The target was a blue (type 1) copper domain-containing protein from Pseudomonadota, possibly a single domain of it.

Target sequence: MVKEQKDWGIAGDAKAVRRTITLRMTDDMRFAPNHIEVREGDTVRLRAENRGKVLHEIVIGTKAELDAHAEMMKKHPGMEHDEPYMAHVAAGKTGDIVWHFNRAGSFDFACLIAGHYQAGMTGTITVLPRTK

Starting minibinder sequence: MTEDERIIEELYRRIRAMSDEEVDRLVARYLPEPEYAEVFRNAWESGDDEAFERLVTFFYFYVRAKLNQ

A model of the two together, with the target as the first chain:
């Protein structure tokens, strides 16, 4: 499988996962926690738990790309994208993103379902430089 | 203030003043999915103004997205 390098990293291998971070999604349009820290070079399992009764999702990206994608969802709410940096999570279920954070910086995650994003269903990711 | 923010503010005020029966009609008309209807009604009944304001924001964008199809 050909992996595409993104500004926020690249698809990770499950065998390389060092850390699992659980993010809870609720019907009040929130992630908990809404801020996570990882280190450059980490392969992380982001495990999204949907504790609500409606569909939610998690999509990683930059703020600018998530804003642009959210505008598309407002116009075309049935448009679905399957990428390794996202997961759609049905009510009461969990979904995983296995991601290799090989670029230090500040990035974002969000639910881009129309209305959810605009209600503030977002979070931030700090990717700390590897060396001290 | 954006046009969307102005509309949402007015929607909040109008829905907040509705009777239970008016809310039932609103939900039946605009939120046919039972899970969304339930989420909206729970926020309406909760008395939590912040939670309800979030759900009015959701309602506005969700309905608008549906009407654009």

All structures and binding outcomes here were computed rather than measured.

The first candidate carried A51R in the binder's fourth helix, where alanine made no lasting contact with the target. The swap was predicted to render the binder far more potent. R51 reached target D28, probably because its long, positive side chain suited that acidic loop residue. This candidate became the parent sequence.

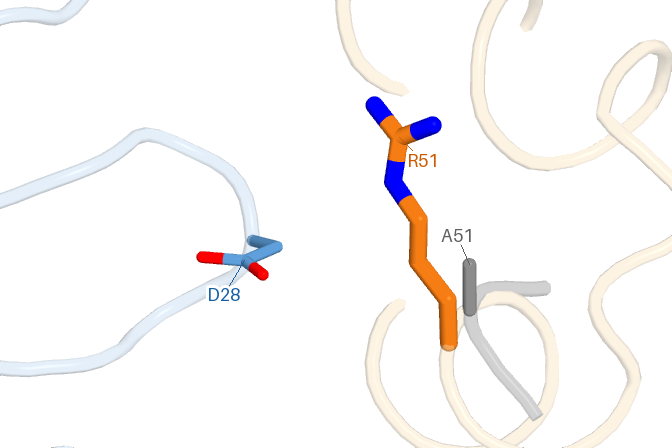
Binder swap A51R beside target D28, with the old side chain gray, the new one orange and target residues blue. In every panel, a dashed line is a polar contact in that particular model; only those that persist from model to model count as bonds in the text.

The next candidate combined E38Q, F61W and N68Q. Binder E38 had formed a salt bridge with target K53, F61 had rested against target K74 and Q118, and N68 had grazed K74. With these swaps, the binder was predicted to bind less tightly. W61 kept the same partners and Q68 brushed target K74 and K75, but Q38 let go of K53. Losing the charge pair may have hurt, though no swap was tested alone. The parent sequence stayed.

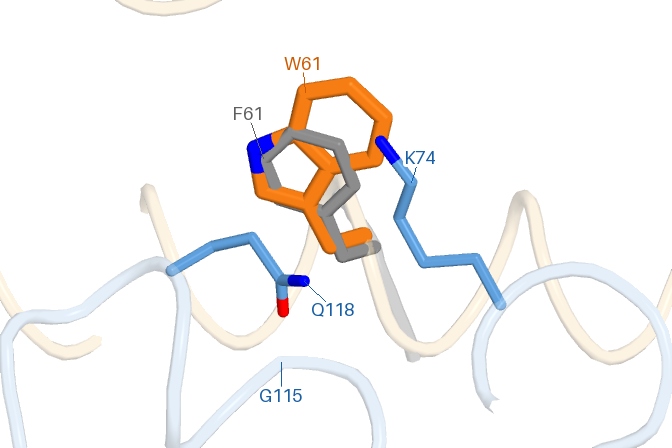
Binder swap F61W with target K74, G115 and Q118.

F58M replaced a ring that lay against target M29, G115 and H116. Placed in the parent sequence, it brought a large favorable shift in predicted binding and was kept. M58 touched the same residues, while binder L55 settled against target D28 and M29. Binder Y36 lost its packing against target H116, and binder T57 against target A119. Flexible methionine perhaps fitted this patch better than a rigid ring, letting the helix sit closer to the target loop.

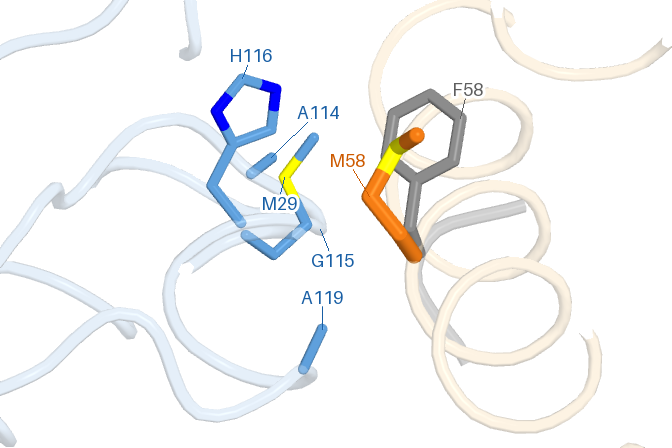
Binder swap F58M with target M29, A114, G115, H116 and A119.

F61L put leucine in place of the ring touching target K74 and Q118. Under this swap, computed binding was worse, and it was dropped. L61 held Q118 and met target G115 but lost K74, suggesting that it was too short to cover the lysine's hydrocarbon stem.

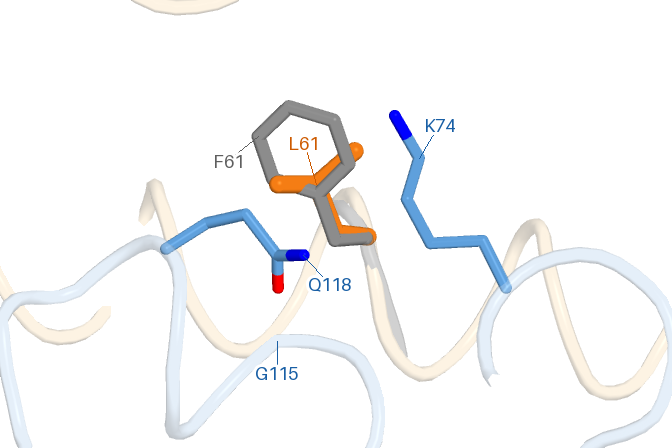
Binder swap F61L with target K74, G115 and Q118.

In the binder's third helix, E35W replaced a glutamate that leaned on target K53 and V54. The models suggested a far less potent binder, so the parent sequence stood. W35 retained only K53, and binder L55 came away from target D28. The bulky ring may have fitted poorly here and disturbed the neighboring helix.

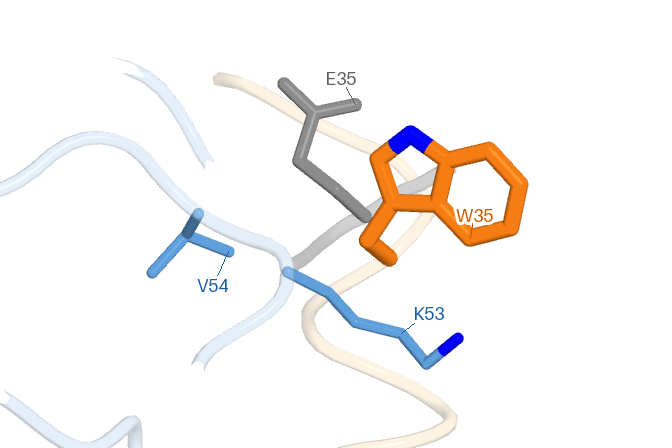
Binder swap E35W with target K53 and V54.

F61H offered a different ring to target K74 and Q118, the partners of F61. With it, the binder appeared in the predictions to bind much less tightly, and the swap was discarded. The pose shifted, H61 found no stable partner, and binder R54 stopped resting on target R30. Smaller, more polar histidine probably could not replace the nonpolar face of phenylalanine.

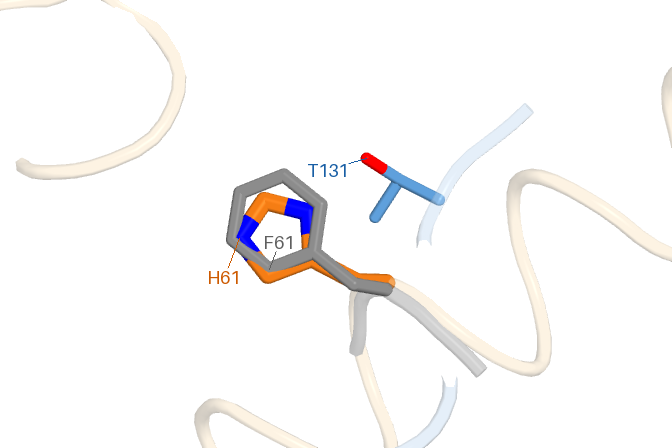
Binder swap F61H with target T131, the parent binder overlaid on this candidate's pose.

R51K exchanged an arginine that by now both touched target D28 and formed a salt bridge with it. The swap left predicted binding about where it was, and arginine stayed. K51 preserved both interactions, suggesting that either long, positive side chain could serve.

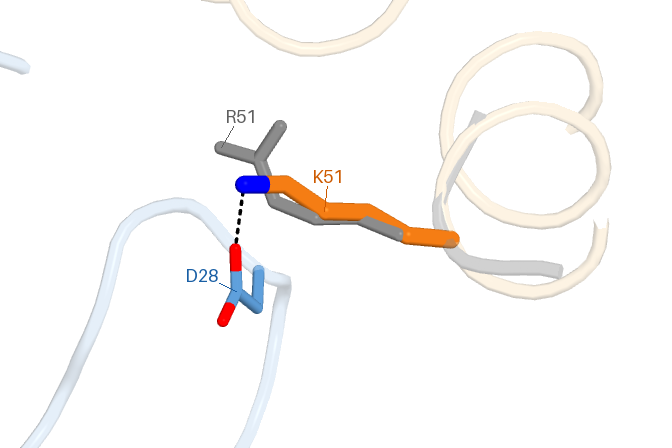
Binder swap R51K with target D28.

F61Q placed an amide where the binder's ring met target K74 and Q118. Under this swap, modelled binding was far worse, and it was not kept. The binder could not be placed reliably, so no new contacts could be read. The result was consistent with a need for nonpolar surface here.

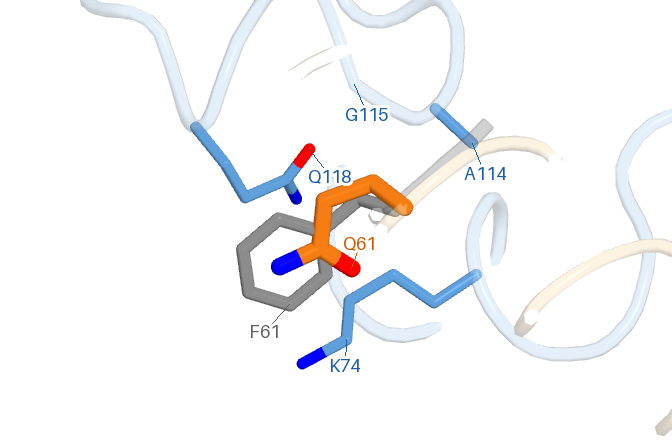
Binder swap F61Q, overlaid on the parent's pose, with target K74, A114, G115 and Q118.

A65F enlarged a small binder residue that sat against target P77. It was predicted to make the binder much less potent, and was set aside. F65 left P77 for target K74, A114 and Q118, and binder M58 gained target A119, but binder F61 lost K74. The added ring seemed to compete with F61 for the same surface.

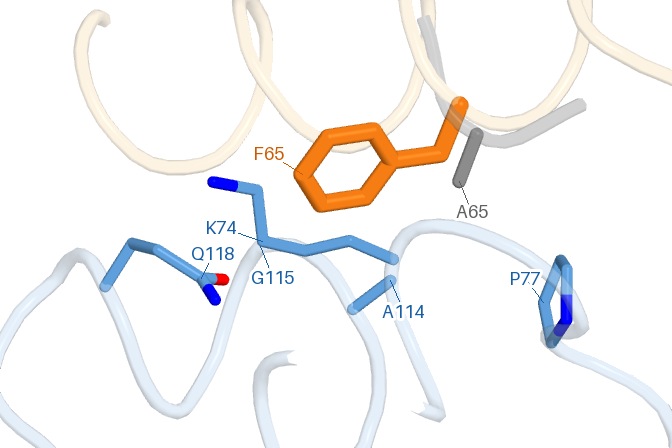
Binder swap A65F with target K74, P77, A114, G115 and Q118.

A65M changed the same alanine beside target P77. With methionine, the binder was expected to bind about as tightly, and the parent sequence was unchanged. M65 kept P77 and added target K74 and A114. A flexible chain could apparently be accommodated without crowding F61, though its extra contacts brought no clear gain.

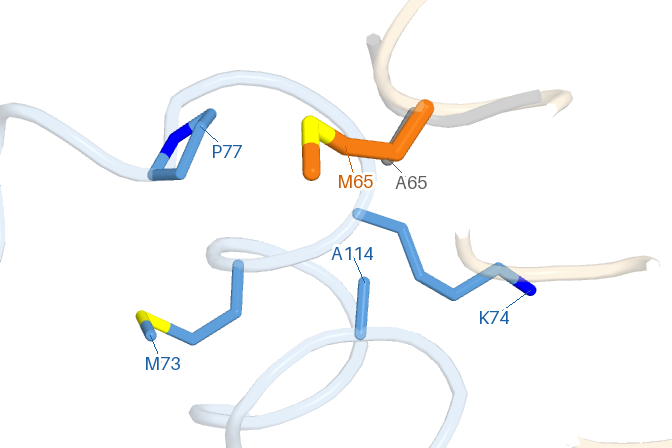
Binder swap A65M with target M73, K74, P77 and A114.

F40V, F52L and L67A together shrank three binder residues, none of which had a lasting contact with the target. Placed in the parent sequence, they shifted predicted binding favorably, and all were carried forward. The new residues also stayed clear of the target, while binder R51 lost its packing against target D28 but kept the salt bridge. The contacts did not explain the gain, and no single swap could be credited.

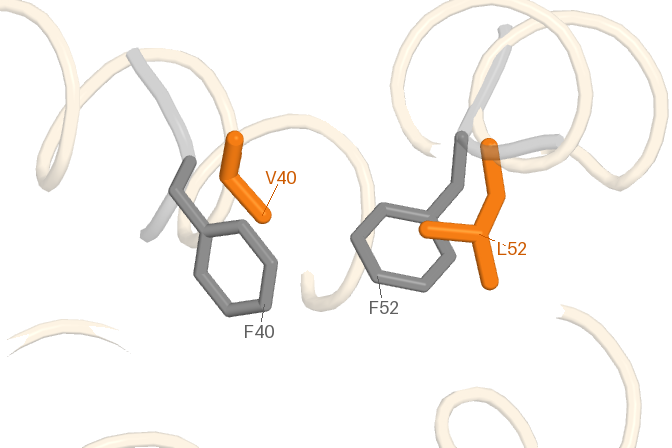
Binder swaps F40V and F52L, with no target residue near enough to draw.

Another candidate combined A43G, L55Q and M58F. Binder A43 had no regular target partner, L55 lay against target D28 and M29, and M58 against target M29, G115 and H116. Under these swaps, predicted binding was far worse, and none was kept. G43 remained out of contact, Q55 only skimmed target D27, D28 and M29, and F58 kept methionine's partners. The salt bridge to D28 passed from binder R51 to binder R54, which lost target A119. Undoing F58M probably contributed, although a polar residue at 55 or a helix-loosening glycine could also have hurt.

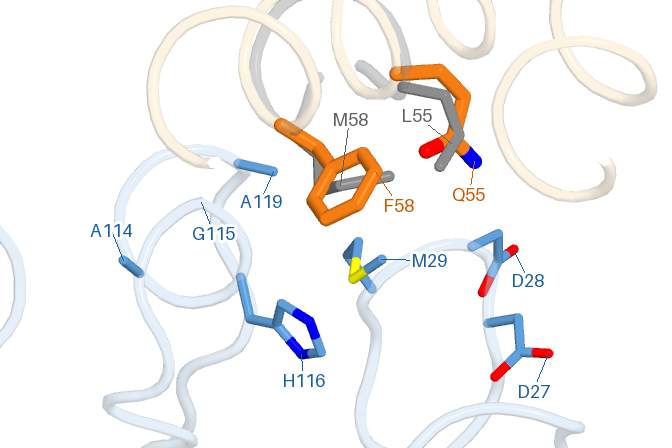
Binder swaps M58F and L55Q with target D27, D28, M29, A114, G115, H116 and A119.

Y36M, R51Q and F61M came next. Binder Y36 had touched target V54 and hydrogen-bonded to target H116, R51 had paired with target D28, and F61 had met target K74 and Q118. The trio was predicted to leave the binder far less potent, and was dropped. The binder docked differently, with M36 on target G115, Q118 and A119, Q51 on target P77, and M61 on target D27, K53 and V54. Removing a hydrogen bond, a charge and a ring at once likely left too little to hold the earlier orientation.

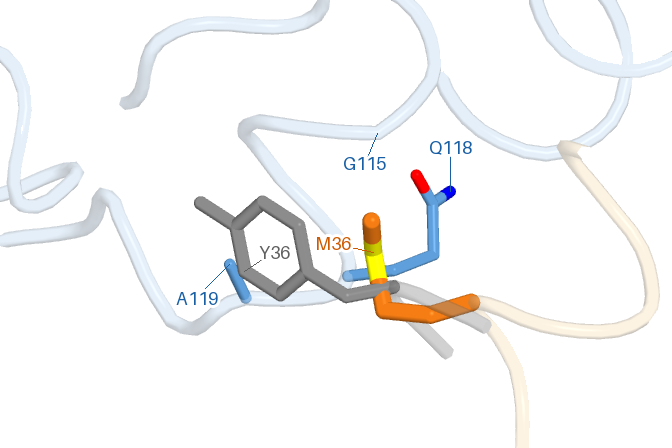
Binder swap Y36M with target G115, Q118 and A119, the parent binder overlaid on this candidate's pose.

E35Q neutralized the glutamate lying against target K53 and V54. With this swap, the binder appeared to bind about as tightly in the models, and glutamate was retained. Q35 kept both contacts. Considered alongside E35W, this suggested that shape mattered more than charge here.

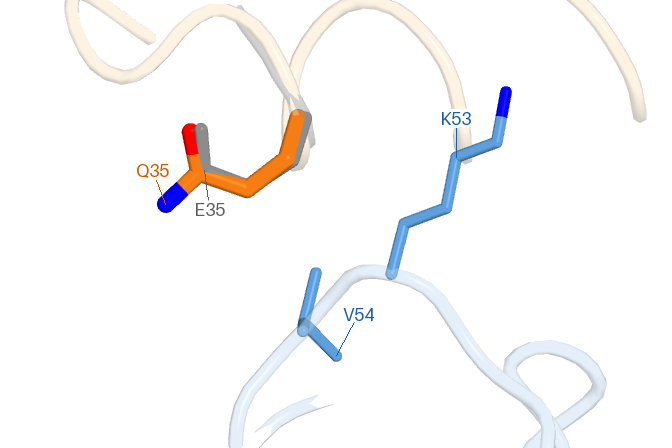
Binder swap E35Q with target K53 and V54.

M58G removed the side chain that nestled against target M29, G115 and H116. In the parent sequence, it caused a large unfavorable shift in computed binding and was discarded. No trustworthy docking arrangement emerged. Glycine presumably left the patch unfilled and may also have weakened the helix.

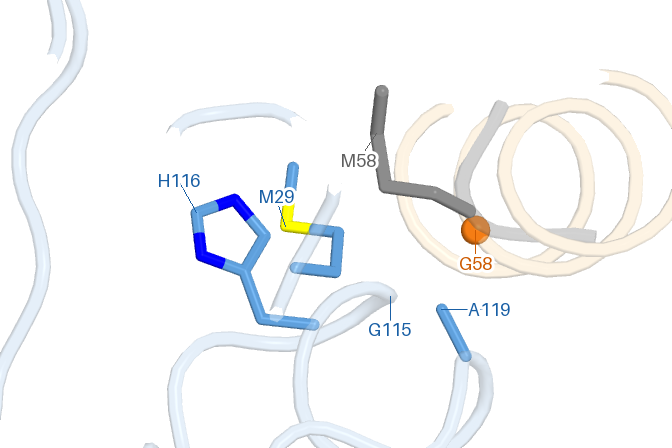
Binder swap M58G with target M29, G115, H116 and A119.

F61S substituted serine for the ring against target K74 and Q118. Under this swap, predicted binding was far worse, so phenylalanine remained. The binder's position was again too uncertain to interpret. A short, polar side chain probably offered too little surface to either residue.

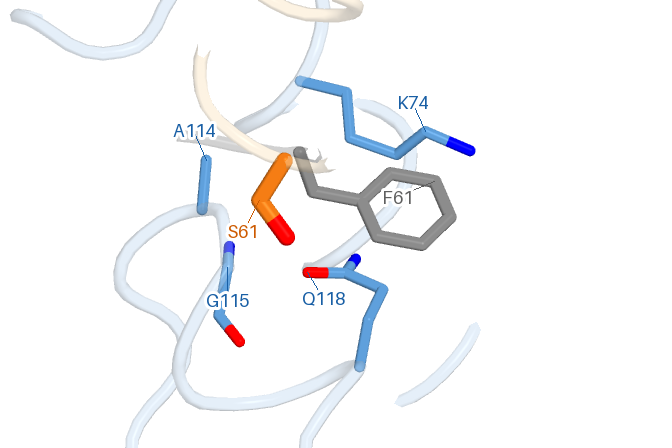
Binder swap F61S, overlaid on the parent's pose, with target K74, A114, G115 and Q118.

The best design overall carried F40V, A51R, F52L, F58M and L67A. It was predicted to bind far better than the starting minibinder, with a confidently modelled interface.

Final sequence: MTEDERIIEELYRRIRAMSDEEVDRLVARYLPEPEYAEVVRNAWESGDDERLERLVTMFYFYVRAKANQ

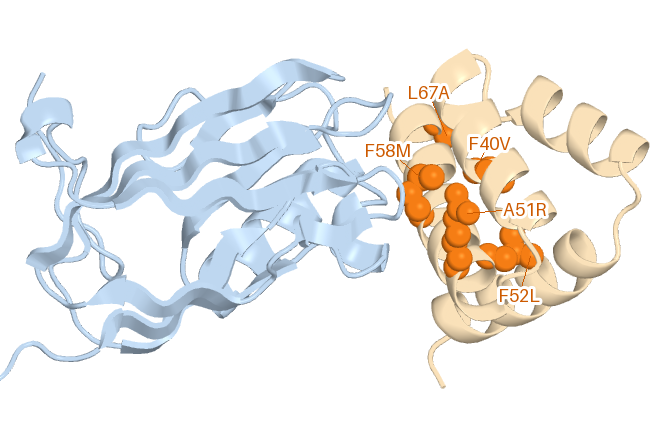
The whole final complex, with the target pale blue, the binder pale orange and side chains that differ from the start as orange spheres.

For this target, the predictions favored a long, positive side chain at binder position 51 to pair with target D28, a flexible, nonpolar methionine at 58 against target M29, G115 and H116, and phenylalanine at 61 across target K74 and Q118. Binder position 35 accepted glutamate or glutamine beside target K53 and V54, and position 65 accepted alanine or methionine beside target P77.

The best model also had binder Y36 hydrogen-bonded to target H116, binder E38 paired with target K53, and binder L55 against target D28 and M29. These looked worth preserving, although they were changed only in combinations. Smaller residues at binder positions 40, 52 and 67 were favored as a group. The predictions argued against bulky rings at binder positions 35 and 65, phenylalanine or glycine at 58, and smaller or more polar side chains at 61.